# Binding the helical face of an MPN domain

A glutamate stands in a loop near the end of the target chain, beside a helix that displays both hydrophobic side chains and an arginine. The target is an MPN domain-containing protein from Oxalobacteraceae, and the binder is a helical miniprotein of 79 residues.

Target sequence: MCRRQEEDAIISEALAILRRRTSRASYKRANSPTEVRRLLMLTYGAAEKEHFGILWLDVKNRIIKREILFTGTLASCSVYPREVVKAGLALNASGCILFHNHPSGMAEPSEADRLLTRHITQALGLVDMRVLDHIIVTGELAYSFAEHGEL

Starting binder: GYSPLAQEFLALLERLMAAIENNDDPDDEEFDDELIKESIKLLLLYQAVRKEGVSPEDMAILKAKFKSFQKLFAKRMQQ

Folding the sequences together gives this model.
């Protein structure tokens, strides 16, 4: 292998590593609300613990990052709105989609889910970031706050 | 016996589970892109089998197998 071929191989490997670090959010290729719900169902629908997370969006509503905010039993104090605002600003996000799973298999929101959604929506709203939806998934169902008029 | 639709679901499920278990390269982006596409197809097949209606006993078996796949998928995608 000549020197140039070795250098090209090293550069290609470095680029692949960098793409892996940014493309672990396979959701970047999702280009419809339906695709997002399906990916969330596949990824979190069978999880034994409750995961609460956020899909950060740019101004063109492309997904720029998937982030888990909390794992475990969800309560209104489980996520600090200040930290959500800081994360969104650091990414220059224009909006987001909230998501979590219900290990119980029941897709309907709890009162804690509704309260937390309101708090995050209010906090992000103060800095002009929109919560476009909150999606709850189980192994078989997905529930959208937006489709139910609850945002 | 399972219906043709349920047989298609099971065949795809087994193939995808084996593919995940046999790929030990966590950085194989092309595999992951294809896996996502095929996994969405599997989800749609599962939903179609539910809608078609099978016995409660058979549905419990299919649900447990789909749950096992979802866990393997989630582990591969690293949350």
């Amino acid at each position: 292998m000549c020197r140039r071929q070795e250098e090209d191989a090293i550069i290609s490997e470095a680029l692949a590593i960098l793409r892996r670090r940014t493309s672990r959010a396979s959701y970047k290729r999702a280009n419809s609300p339906t695709e997002v719900r399906r990916l969330l169902m596949l990824t979190y629908g069978a999880a034994e613990k409750e995961h609460f997370g956020i899909l950060w969006l740019d101004v063109k509503n492309r997904i720029i990052k998937r982030e888990i905010l909390f794992t475990g039993t969800l309560a209104s104090c489980s996520v600090y709105p200040r930290e959500v605002v800081k994360a969104g600003l650091a990414l220059n996000a224009s909006g987001c989609i909230l998501f979590h799973n219900h290990p119980s298999g029941m897709a309907e929101p709890s009162e804690a889910d509704r309260l937390l959604t309101r708090h995050i929506t209010q906090a992000l709203g103060l800095v002009d970031m929109r919560v476009l939806d909150h999606i709850i998934v189980t192994g078989e169902l997905a529930y959208s706050f937006a489709e139910h008029g609850e945002l | 016996g399972y219906s043709p639709l349920a047989q298609e679901f099971l065949a795809l499920l087994e193939r995808l589970m084996a593919a995940i278990e046999n790929n030990d390269d966590p950085d194989d982006e092309e595999f992951d892109d294809e896996l996502i596409k095929e996994s969405i197809k599997l989800l749609l097949l599962y939903q179609a089998v539910r809608k078609e209606g099978v016995s409660p006993e058979d549905m419990a078996i299919l649900k447990a197998k789909f749950k096992s796949f979802q866990k393997l998928f989630a582990k591969r995608m690293q949350q």

Every structure and effect described here comes from computational prediction, and none is measured. Each variant is built on, and compared with, the best design so far, called the working design.

Binder helix 2 lies against target R38, M41 and L42, while helix 3 covers target L42, T43 and the following loop. Both reach the glutamate, target E140.

## Helix 3 and the target's E140 and L42

The first variant combines A74→S and Q79→A. Binder A74 rests on target T43, and Q79 has no lasting partner. The pair seems to leave predicted complex formation unaffected and is not kept. S74 stays against T43 and hydrogen-bonds to its backbone, while A79 remains free. An added hydrogen bond need not pay, perhaps because it replaces one with water.

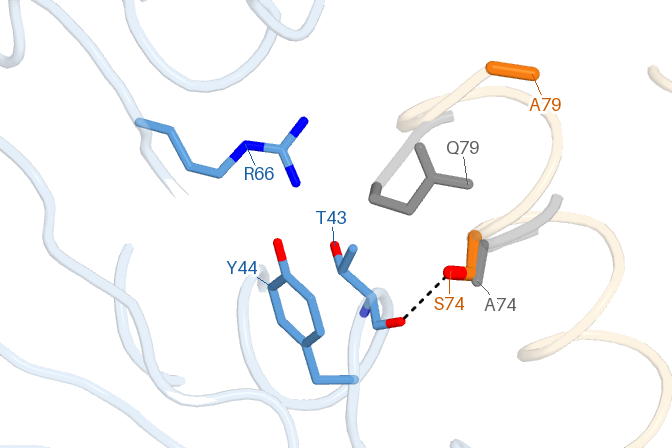
A74→S and Q79→A near target T43, Y44 and R66, with old side chains in gray, new ones in orange and target residues in blue. These views use one predicted model apiece and draw its polar contacts as dashes; the text follows the consensus of the predictions, so the two can differ.

Binder K63 lies against target E140 and forms a salt bridge with it. K63→S makes the design a poorer predicted binder. Serine has no steady hold on the target, although binder I36 picks up target S26. The likely cost is the loss of lysine's reach and positive charge.

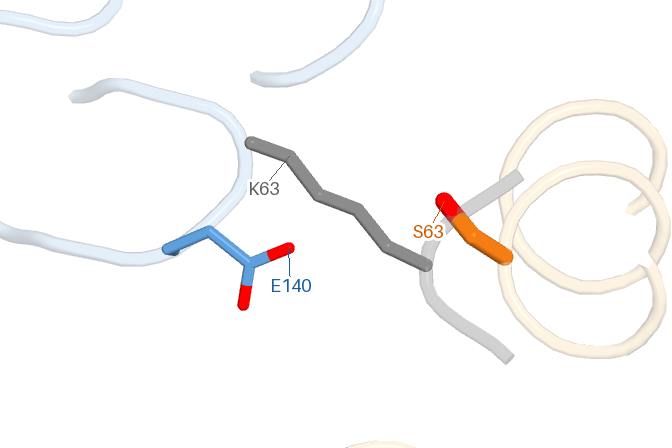
K63→S beside target E140.

K63→G removes the side chain that pairs with E140 altogether. This variant behaves as a severely compromised binder in the prediction. Again position 63 loses the target and I36 meets S26. Glycine also favors helices less than serine does, which may explain the larger penalty.

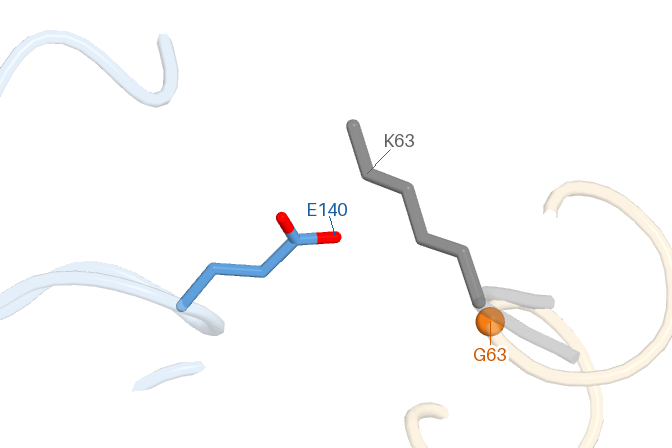
K63→G beside target E140.

Binder F73 sits on target L42 and T43. F73→A yields a binder expected to grip far less firmly. No reliable bound arrangement emerges, so new contacts cannot be read. Presumably a methyl group cannot cover the nonpolar surface that the ring buries.

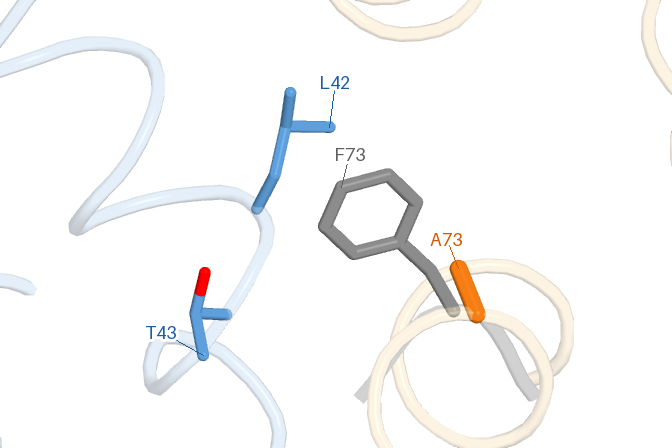
F73→A at target L42 and T43, with the variant laid onto the earlier design's pose.

## Helix 2 and its charged partners

Binder Y46 leans on target E140. Y46→A seems to strongly disfavor complex formation, and the prediction cannot place the binder with confidence. The ring may be needed to support the glutamate, the binder's own neighboring side chains, or both.

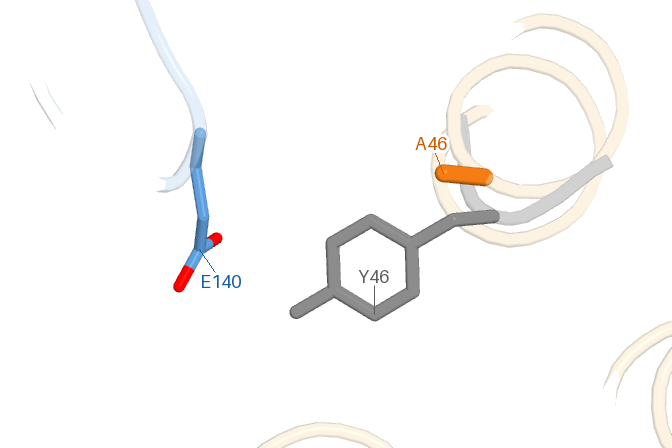
Y46→A at target E140, with the variant laid onto the earlier design's pose.

Binder E29 forms a salt bridge with target R29. Reversing its charge with E29→R gives an equivalent predicted binder. The new arginine only grazes target R20, and binder I36 gains target S26. The original bridge appears dispensable, as exposed ion pairs often are.

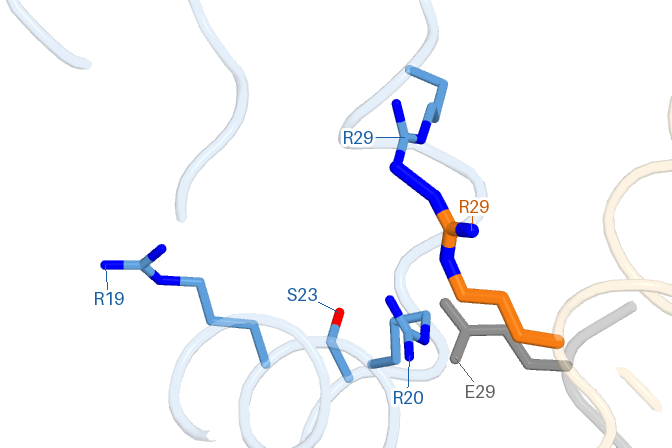
E29→R among target R19, R20, S23 and R29.

Y46→W puts a larger ring in place of the tyrosine against target E140. The variant behaves as a compromised binder in the model. Tryptophan scarcely meets E140, binder R50 loses its hydrogen bond to that residue's backbone, and binder K63 no longer packs against it. Taken with the alanine result, this suggests that the position needs a ring of a particular size and shape.

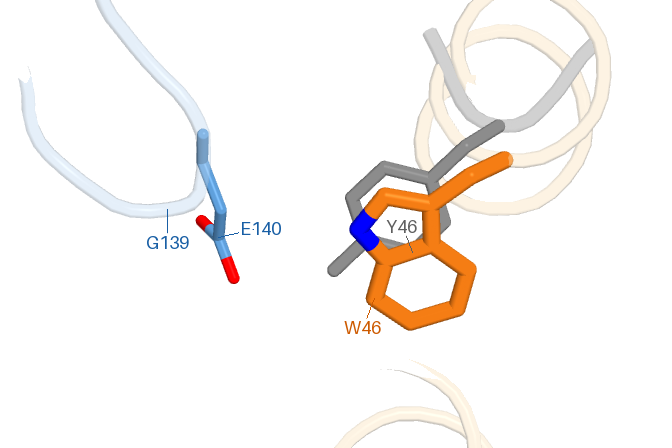
Y46→W beside target G139 and E140.

E29→Q neutralizes the binder's partner for target R29. The resulting binder is predicted to grip just as firmly. Glutamine merely brushes the arginine, further suggesting that this salt bridge contributes little. The starting sequence is still the working design.

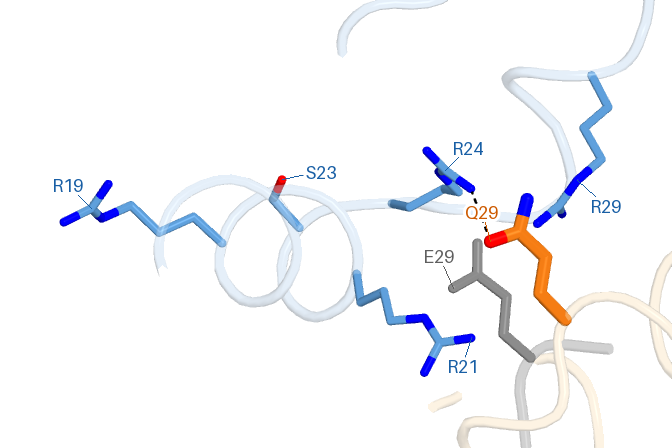
E29→Q among target R19, R21, S23, R24 and R29.

Binder L44 packs against target R38. L44→D seems to favor complex formation in the prediction, and it enters the working design. Aspartate forms a salt bridge with R38, answering a charge that leucine cannot. The pose also shifts: binder Q47 hydrogen-bonds to the backbone of target E140, and binder I36 and Q78 settle on target S26 and T43, respectively. The gain may reflect this reseating as well as the ion pair.

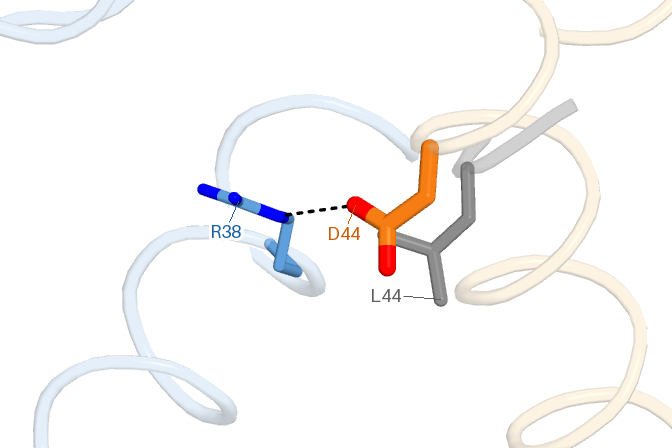
L44→D beside target R38.

## Helix 3 and the C-terminus

The binder's terminal Q79 now makes glancing contact with target R21. Q79→F makes an equivalent predicted binder and is not retained. Phenylalanine only skims target R66, while binder D27 gains a salt bridge with target R20. A mobile chain end probably gives the ring little chance of burial.

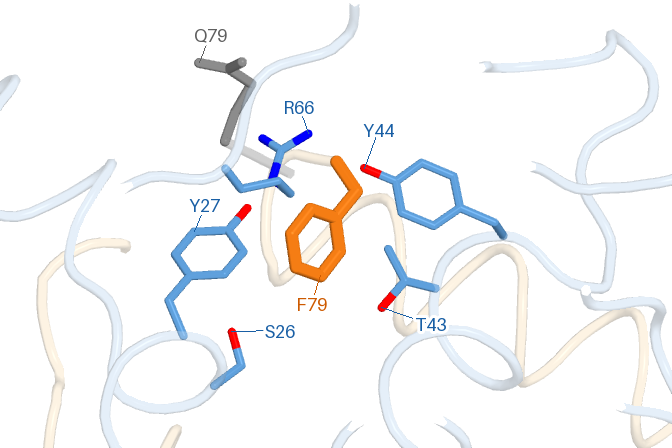
Q79→F near target S26, Y27, T43, Y44 and R66, with the old binder laid onto the new pose.

The next variant joins K63→R and Q78→N. Binder K63 pairs with target E140, and binder Q78 lies on target T43 and Y44. The variant behaves as an improved binder in the model, so both mutations join D44 in the working design.

R63 preserves the packing and salt bridge with E140, and N78 hydrogen-bonds to target R66. Binder F69 gains target L42, while binder I36 leaves target S26 and binder Y46 loses a hydrogen bond to E140. Arginine's broad charged group suits a carboxylate, and the shorter amide may suit R66, but neither mutation is tested alone, so the credit cannot be divided.

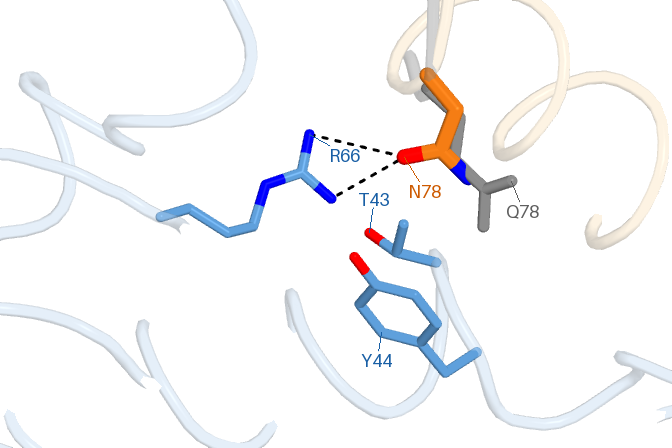
Q78→N near target T43, Y44 and R66.

Binder F69 now rests on target L42. F69→L yields a binder expected to grip just as firmly, and phenylalanine stays. Leucine hardly reaches L42; binder I36 regains target S26, and binder I40 parts from target E35. With other side chains around L42, this ring appears to be a secondary contact.

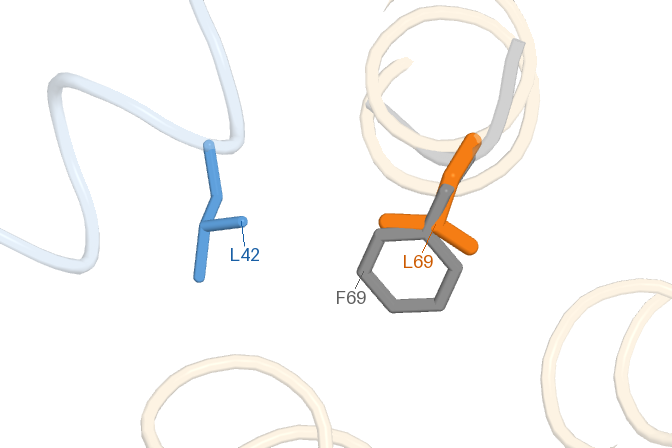
F69→L beside target L42.

Q70→H and N78→R come together. Binder Q70 hydrogen-bonds to the backbones of target M41 and G139 and packs on target A46, while binder N78 bonds to target R66. The pair seems to strongly disfavor complex formation, with no dependable pose predicted. Histidine may be unable to span the backbone groups, or the new arginine may repel R66. Either could be responsible.

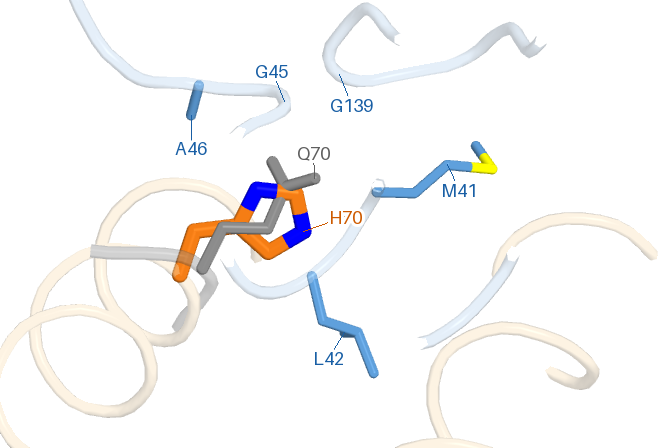
Q70→H among target M41, L42, G45, A46 and G139.

## The flanks of the site

Binder D33 lies against target R29 in a salt bridge. D33→V makes the design a poorer predicted binder. The pose moves, leaving valine loosely near target I11, S12 and L15. Binder I36 trades target L39 for L15, while binder I40 and F66 lose target E35 and L42, respectively. Unlike binder E29, this acid seems to help hold helix 2 in register, although valine's weak helix preference may also contribute.

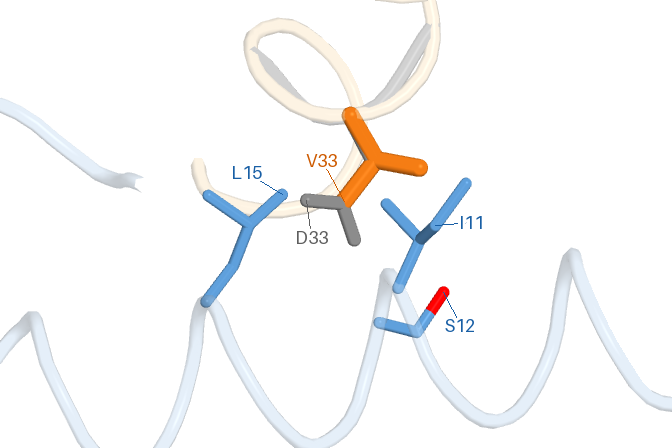
D33→V near target I11, S12 and L15, with the old binder laid onto the new pose.

In the working design, binder Q79 just brushes target R24. With Q79→T, the variant is predicted to behave as an equivalent binder. Threonine finds no stable partner, consistent with a terminus that adds little to the interface.

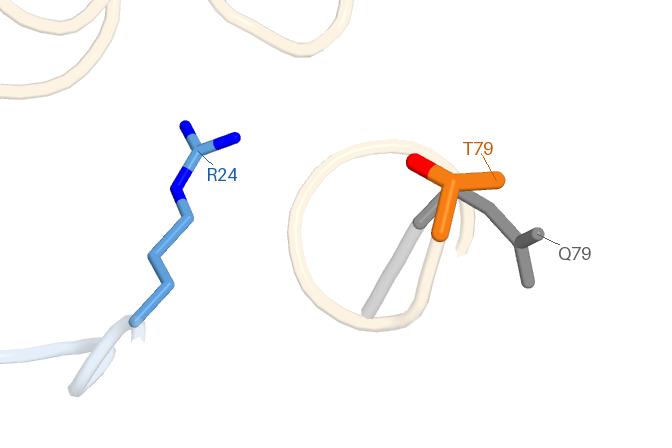
Q79→T near target R24.

Binder D27, in a loop, lightly touches target R20 and R24. D27→Y yields a binder expected to grip just as firmly and is not adopted. Tyrosine packs against target R20 and R21, as aromatic rings often do with arginine. Meanwhile binder I40 loses target E35 and binder F69 loses target L42, which may offset any benefit.

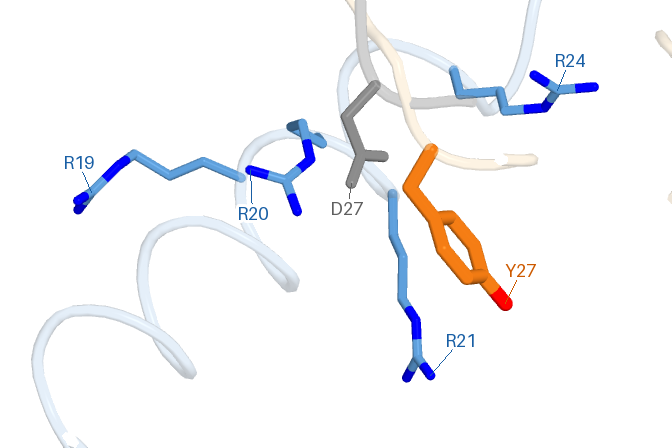
D27→Y among target R19, R20, R21 and R24.

## Helix 3 across target residues 41 to 48

Q70→Y is paired with M77→E. Binder Q70 links the backbones of target M41 and G139, and the backbone of binder M77 hydrogen-bonds to target R66. The combination seems to strongly disfavor complex formation, and the model finds no convincing placement. Tyrosine may be too bulky for glutamine's niche. Both variants that put a ring at position 70 fare badly, but each carries another mutation, so the cause remains unresolved.

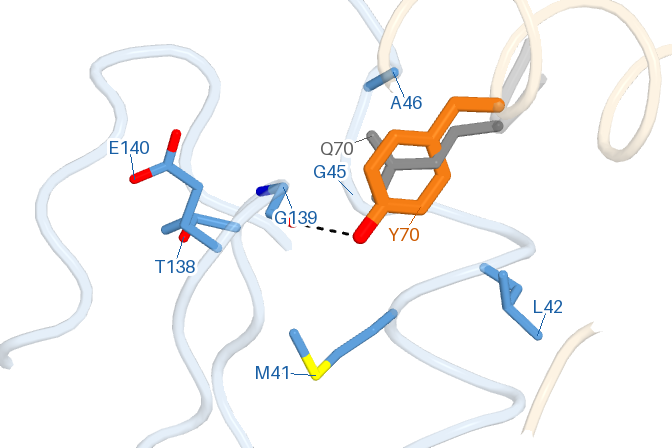
Q70→Y among target M41, L42, G45, A46, T138, G139 and E140.

F73→H changes the binder ring covering target L42 and T43. It makes the design a poorer predicted binder. Histidine keeps L42 but not T43, and binder F66 and F69 both leave L42, although binder Y46 regains its hydrogen bond to target E140. A smaller, polar ring apparently does only part of phenylalanine's job, which fits the heavier loss with alanine.

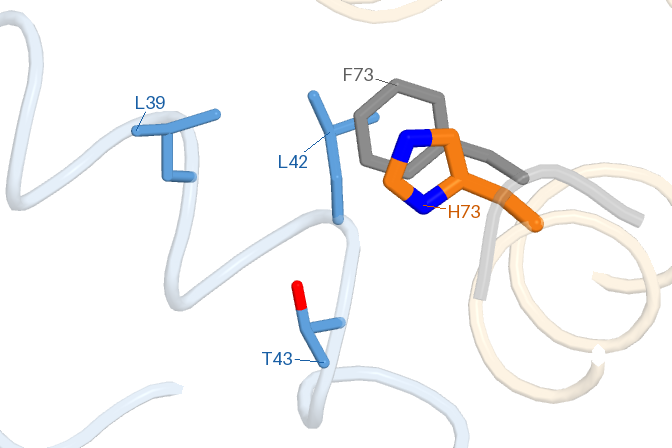
F73→H beside target L39, L42 and T43.

Binder K71 forms a salt bridge with target E48. K71→R behaves as an equivalent binder in the prediction, so lysine remains. Arginine keeps the bridge, while binder D44 packs against target R38 and binder Y46 hydrogen-bonds to target E140. Either basic side chain seems to serve here.

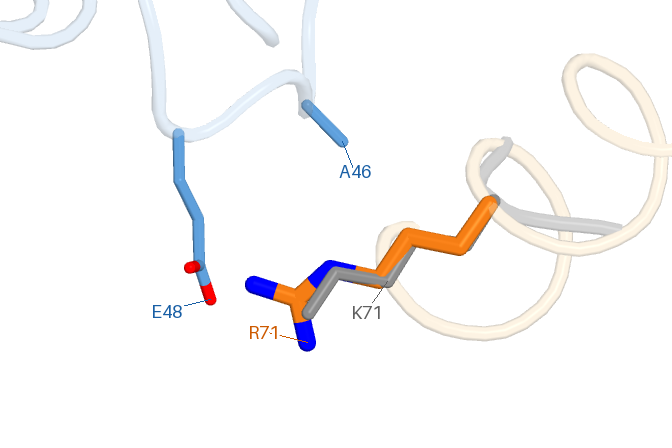
K71→R near target A46 and E48.

## The interface as a whole

The best design carries L44→D, K63→R and Q78→N. It is predicted to bind far better than the starting design, with a confidently modelled interface.

Final binder: GYSPLAQEFLALLERLMAAIENNDDPDDEEFDDELIKESIKLLDLYQAVRKEGVSPEDMAILRAKFKSFQKLFAKRMNQ

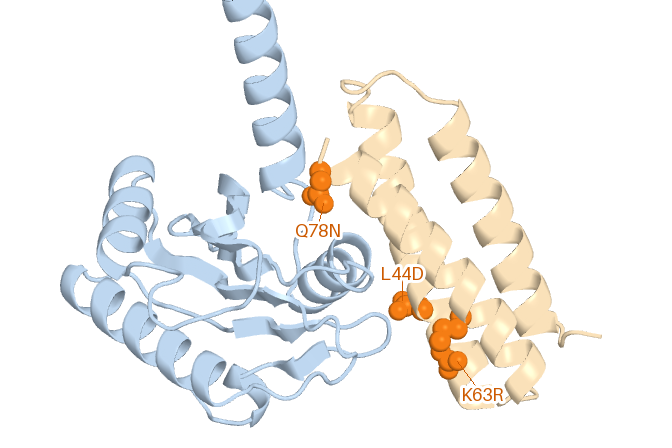
The final complex, with the target in pale blue, the binder in pale orange and side chains that differ from the start as orange spheres.

The predictions favor a nonpolar center over target L42 and T43, with phenylalanine at binder position 73 and L43, F66 and F69 alongside. Around target E140, they favor tyrosine at binder position 46 and a long, positive side chain at 63, accompanied in the model by Q47 and R50.

Acids at binder positions 44 and 33 suit target R38 and R29, respectively. Binder Q70 is worth preserving for its backbone hydrogen bonds, and N78 suits target R66, though neither contribution is isolated. Binder positions 27, 29, 69, 71 and 79 tolerate the replacements tried.

The changes to avoid are a small or polar residue at binder position 73, alanine or tryptophan at 46, a short uncharged residue at 63, valine at 33 and, more tentatively, a ring at 70.